Interviewer: What is the target, and where does the binder sit?

Designer: It is a DUF5678 domain-containing protein from Thermoprotei, possibly just one domain of it. The binder, a nanobody, covers a strand and the helices flanking it. All structures and binding effects here come from computation, not measurement.

Interviewer: The target sequence is MNKKIVAIKNVDEKLYRKFKALAALKGLSLGEAFNQALSLWINMSERVKVIEYLAVEEEAEANRRVYRELEDSLLKNYKDKYIAIAKGKFLGVFESRDEALDAVKRLKPRHAIITKVEPKKPRVIELGMSLFEVVR

The starting nanobody, numbered sequentially along its chain, is QVQLQESGGGLVQPGGSLRLSCAASGFTSSIAQERWYRQAPGEEREFVAFITIDTGLINYADSVKGRFTISRDNGKNTLYLQMNSLKPEDTAVYFCVAITKTARESWGQGTQVTVSS

How do they meet?

Designer: In CDR1, Q33 and R35 hydrogen-bond to the backbone of target V93. CDR2 lies against target F94 and the helix carrying R106, while CDR3 reaches target L74, Y78 and F90.

Interviewer: Would D54P, T55V and K101V together improve the starting design?

Designer: No, they are a predicted setback, with no reliable pose. Binder T55 had nestled against target L91, A103, R106 and L107, while D54 and K101 only grazed the target. Proline may distort CDR2, but the mutations can't be separated.

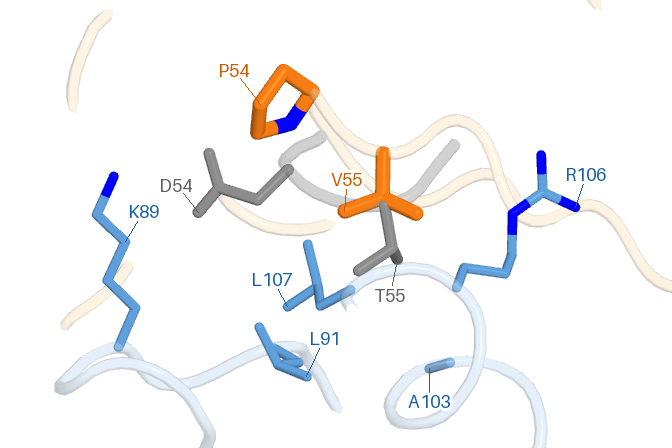
Binder T55V and D54P near target K89, L91 and R106, with old side chains gray, new ones orange and target residues blue. Here and below, any dashes link polar atoms that lie close in one sampled model; the text counts only contacts that most of the models share.

Interviewer: What is your estimate for L57G with T100S?

Designer: They preserve binding, by this estimate. In CDR2, glycine gives up leucine's packing on target F94, D102 and A103, and neighboring G56 loses its bond to target R106. Binder position 100 skims target F90 either way. The contacts don't explain why those losses cost so little. The starting sequence remains the working design.

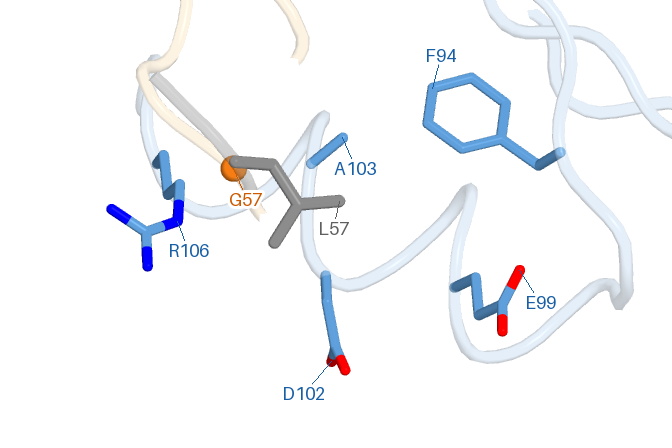
Binder L57G beside target F94, D102, A103 and R106.

Interviewer: Do A32V and A103D reduce affinity?

Designer: Yes, predicted affinity falls sharply, and no convincing pose emerges. Both binder alanines had rested on target F90, with A103 also touching target L74. Placing a charge against those oily side chains could be costly, though the valine may contribute.

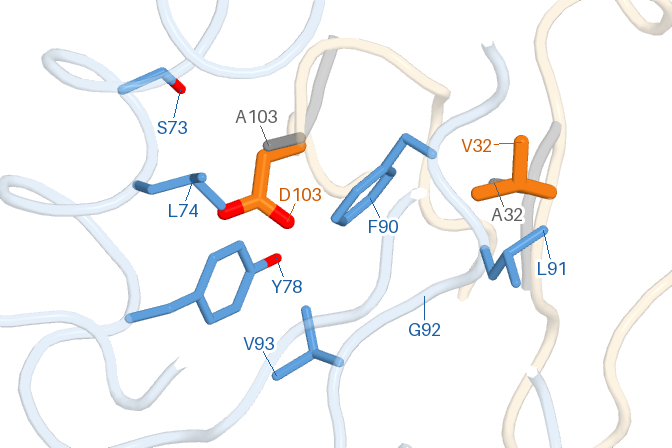
Binder A103D and A32V, laid onto the earlier pose, near target L74 and F90.

Interviewer: Is A32L alone expected to keep, gain or lose binding?

Designer: It is likely to gain, and it enters the working design. Where alanine touched only target F90, leucine also reaches L91 and G92, plausibly burying more hydrophobic surface along the strand. Other contacts shift: binder F47 picks up target E95, while binder T52 leaves target F94.

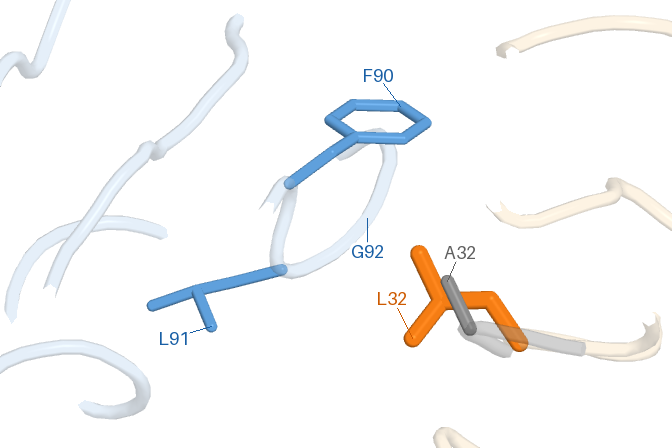
Binder A32L against target F90, L91 and G92.

Interviewer: Is binding diminished by F50Y with L57Y?

Designer: Yes, it is predicted to be, so the pair is dropped. Both are in CDR2. Y50 keeps target F94 and trades packing on E99 for a hydrogen bond. Y57 touches target F94 and D102 but loses leucine's hold on A103 and R106, and binder T55 loses its bond to R106. That looser grip on the helix may be the cost.

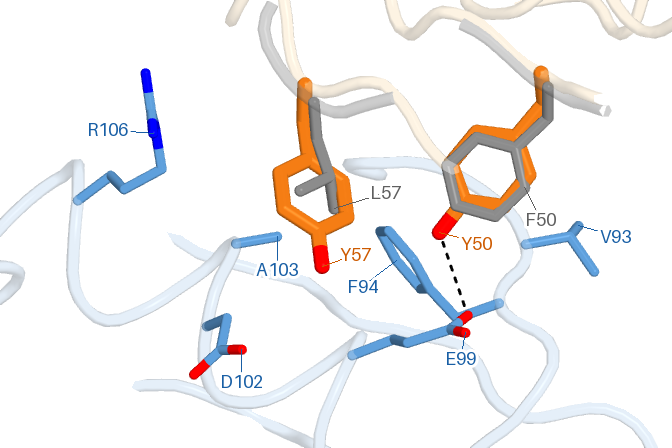
Binder L57Y and F50Y near target F94, E99, D102 and R106.

Interviewer: Would T102R with A103H improve on the working design?

Designer: No, the prediction is a large setback, without a dependable pose. In CDR3, T102 had only brushed target L70 and S73, but A103 fitted against target L70, L74 and F90. Two larger side chains may be hard to accommodate in this version of the binder.

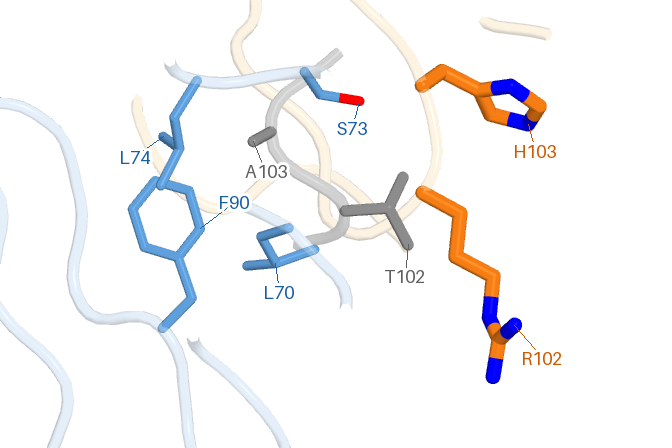
Binder A103H and T102R, laid onto the earlier pose, near target L70, S73, L74 and F90.

Interviewer: How do you estimate L57Y paired with A103H?

Designer: They weaken binding greatly, by this estimate. The leucine had packed on target F94, A103 and R106, and the alanine on L70, L74 and F90. Histidine is common to this round and the previous one, but it is never tested alone, and there is no trustworthy pose to inspect.

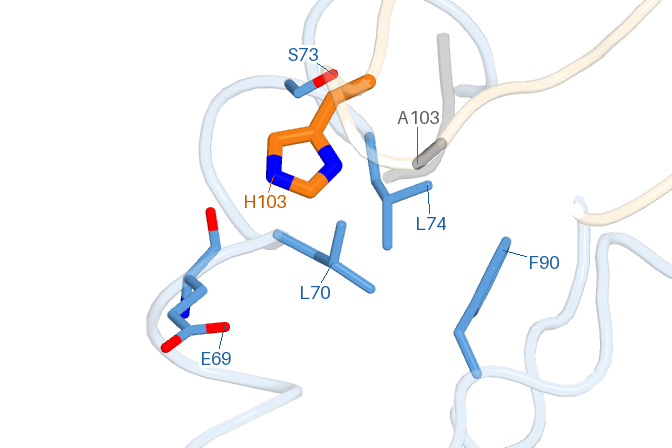
Binder A103H near target L70, L74 and F90.

Interviewer: Do L32T, T55Q and T102P reduce affinity?

Designer: Yes, steeply in the prediction, leaving the placement uncertain. Threonine replaces the leucine lying along target F90 to G92, glutamine alters a position whose backbone bonded to target R106, and proline constrains CDR3. With all three loops changed, no single cause stands out.

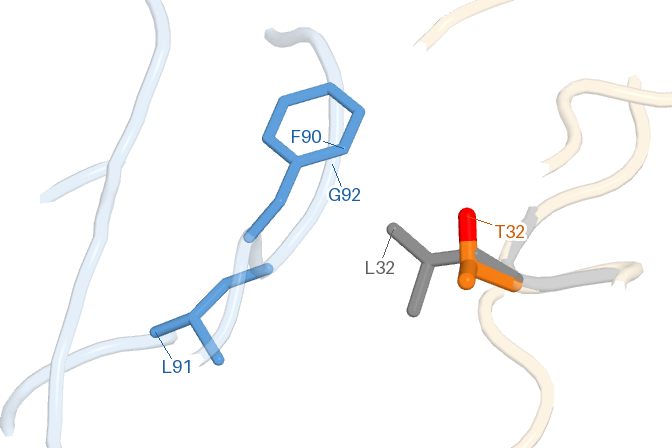
Binder L32T, laid onto the earlier pose, beside target F90, L91 and G92.

Interviewer: Should R35Y keep, gain or lose binding?

Designer: It is likely to lose a great deal, and no clear pose survives. Binder R35 had hydrogen-bonded to the backbone of target V93 and formed a salt bridge with E95. Tyrosine lacks arginine's charge and flexible reach, which probably matter at this strand edge. Here the loss traces to one mutation.

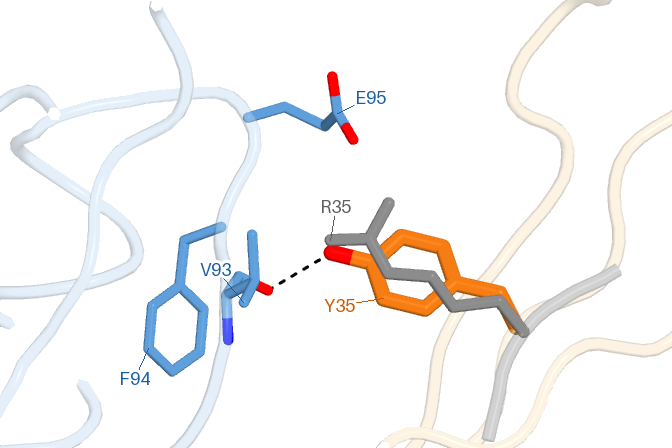
Binder R35Y near target V93, F94 and E95.

Interviewer: Is binding diminished by T52I with A103Y?

Designer: Yes, heavily, with the model unable to settle on a pose. Binder T52 had only light contact with target L91 and F94. Tyrosine may crowd the spot that binder A103 occupied against target L70, L74 and F90, but the isoleucine can't be cleared.

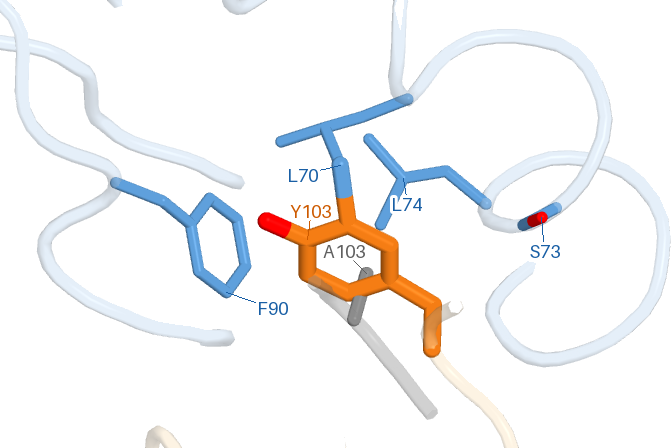
Binder A103Y beside target L70, L74 and F90.

Interviewer: Would switching to L32P, Q33K and R35K help?

Designer: No, a major setback is predicted, with no credible pose. These CDR1 changes replace the leucine on target F90 to G92 and both residues bonded to the V93 backbone. Lysine retains arginine's charge but not its hydrogen-bonding geometry, and proline could bend the loop away.

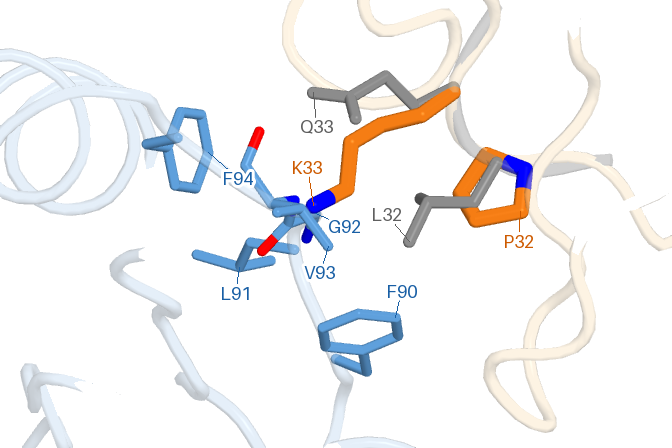
Binder L32P and Q33K, laid onto the earlier pose, along target F90 to F94.

Interviewer: What is your estimate for L32A with L57Y?

Designer: They strengthen binding, by this estimate, and both carry forward. Alanine retreats to target F90 alone, but Y57 holds target F94, A103 and R106 and adds E99 and D102. Binder D54 also gains a salt bridge to target K89.

This is simply the starting sequence plus L57Y, so the tyrosine earns the gain over the start, perhaps by spreading its ring across the helix. Its earlier appearances came with L32 and other mutations, which suggests that context matters.

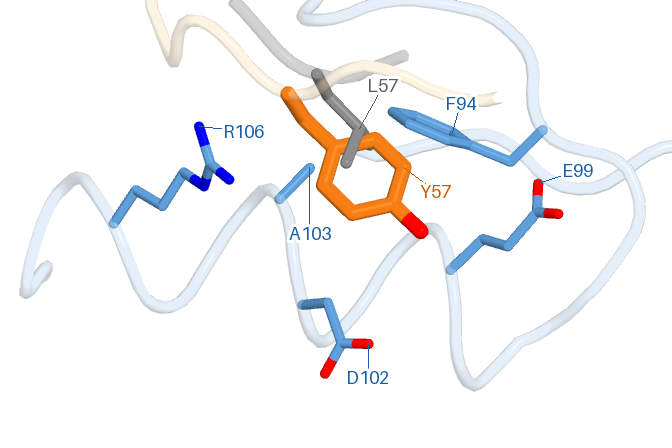
Binder L57Y against target F94, E99, D102, A103 and R106.

Interviewer: Do D54E and T55S reduce affinity?

Designer: No, predicted affinity stays about level, and they are not adopted. The longer E54 keeps the salt bridge to target K89 and adds packing on K89, L91 and L107. The smaller S55 loses target L91 but retains the backbone bond to R106. The changes may offset each other.

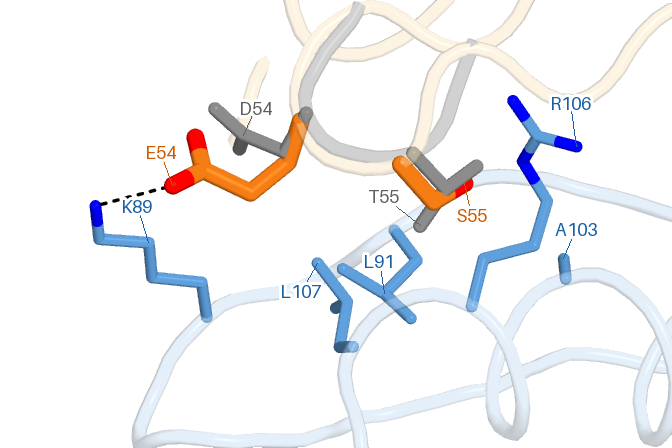
Binder T55S and D54E near target K89, L91, R106 and L107.

Interviewer: Is F50Y with T102R expected to keep, gain or lose binding?

Designer: It is likely to gain, and both join the working design. Y50 stays on target F94 and adds a hydrogen bond to E99. R102 forms a salt bridge with target E69, where threonine made only glancing contacts nearby, although binder D54 loses its bridge to K89. Each new residue suits an acidic partner, but both appeared in earlier losing combinations, and neither is isolated here.

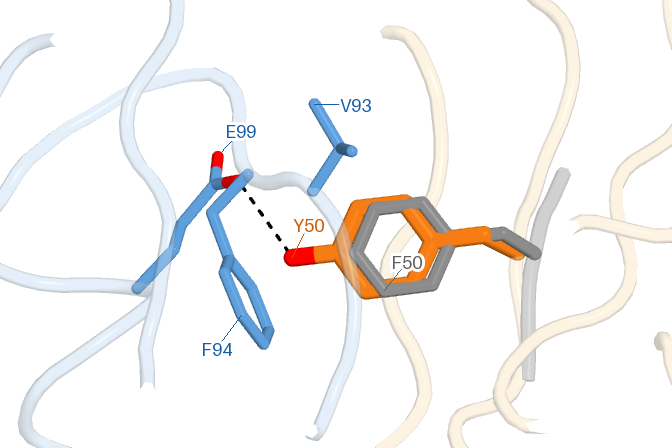
Binder F50Y beside target V93, F94 and E99.

Interviewer: Is binding diminished by I99V?

Designer: No, it is essentially undiminished in the model, and isoleucine stays. The shorter CDR3 side chain keeps target Y78 and F90 but loses V93, while binder A103 gains contact with Y78. That extra carbon seems dispensable.

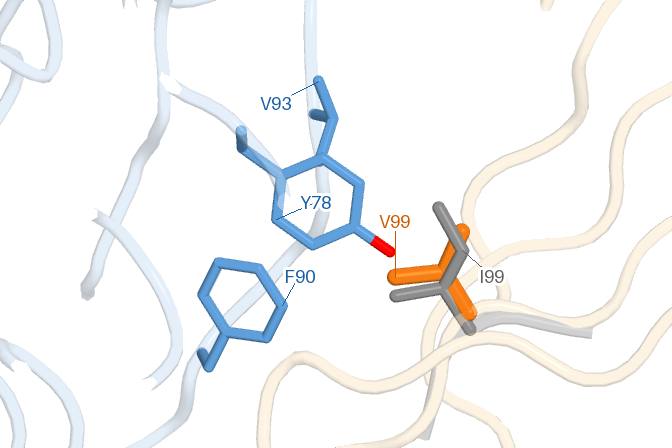
Binder I99V near target Y78, F90 and V93.

Interviewer: Would T55A, K101G and A103H improve on the working design?

Designer: Yes, an improvement is predicted, and all three are kept. A55 sheds some packing but retains target L107 and the backbone bond to R106. G101 makes a backbone bond to target S73, where lysine had hardly engaged the target. H103 keeps alanine's backbone bond to S73 but loses its bond to N77 and its packing on L74 and F90. Binder R102 gains packing on target L70, while binder R35 loses its bridge to E95.

Glycine may let CDR3 rearrange to accommodate a histidine that fared badly in earlier combinations, though no mutation can take sole credit.

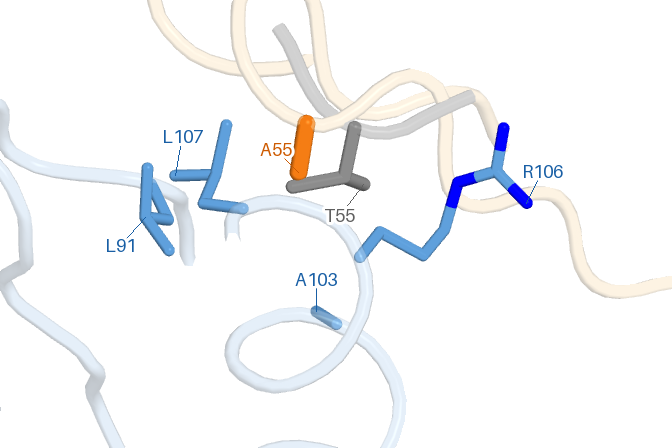
Binder T55A near target L91, A103, R106 and L107.

Interviewer: And your estimate for Y50F with I99Y?

Designer: They preserve binding, by this estimate, so the working design stands. F50 loses the hydrogen bond to target E99 but still packs on it and F94. Y99 keeps isoleucine's contact with target Y78 and adds V93. Either the hydroxyl matters little or the new packing compensates.

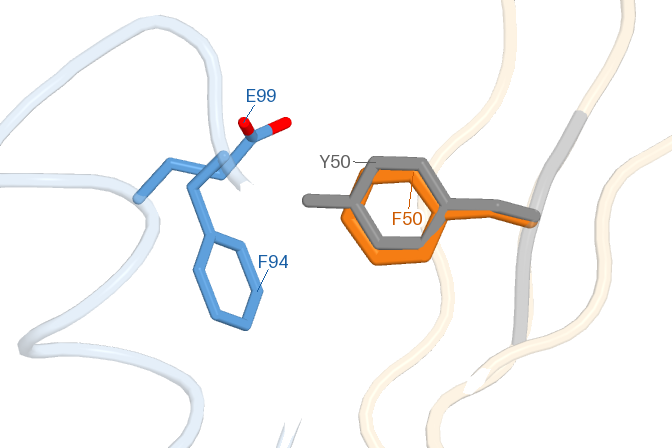
Binder Y50F beside target F94 and E99.

Interviewer: Which design comes out best overall?

Designer: The one carrying F50Y, T55A, L57Y, K101G, T102R and A103H. It is predicted to bind far better than the start, with a confidently modelled interface.

Its sequence is QVQLQESGGGLVQPGGSLRLSCAASGFTSSIAQERWYRQAPGEEREFVAYITIDAGYINYADSVKGRFTISRDNGKNTLYLQMNSLKPEDTAVYFCVAITGRHRESWGQGTQVTVSS

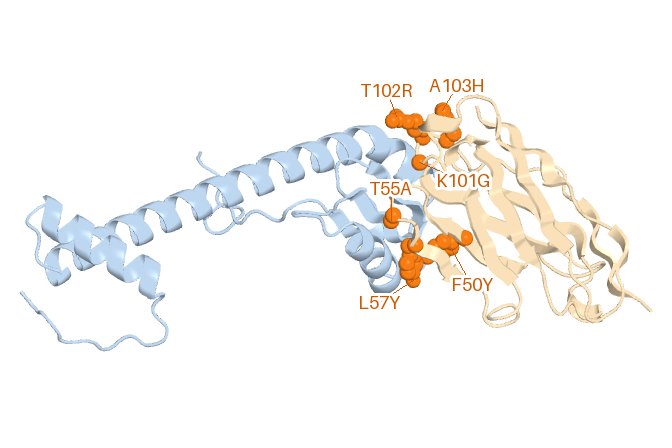
The final complex, with the target pale blue, the binder pale orange and side chains that differ from the start as orange spheres.

Interviewer: What does this target want from a binder?

Designer: The predictions favor keeping binder Q33 and R35 bonded to the backbone of target V93, with alanine or leucine at binder 32 against target F90. In CDR2, they favor an aromatic ring at 50 on target F94 and E99, tyrosine at 57 across the helix when 32 is alanine, and a small residue at 55 whose backbone bonds to target R106.

In CDR3, binder 99 accepts several hydrophobic side chains against target Y78, which binder E105 also hydrogen-bonds. The favored combination of G101, R102 and H103 bonds to target S73 through its backbone and puts a positive charge by E69.

Avoid replacing binder R35, especially with tyrosine. Be wary of prolines in the loops, and of enlarging binder 103 without the accompanying changes, although those warnings rest on combined mutations. Above all, judge each substitution with its partners, since the same residue can appear in both a predicted loss and a predicted gain.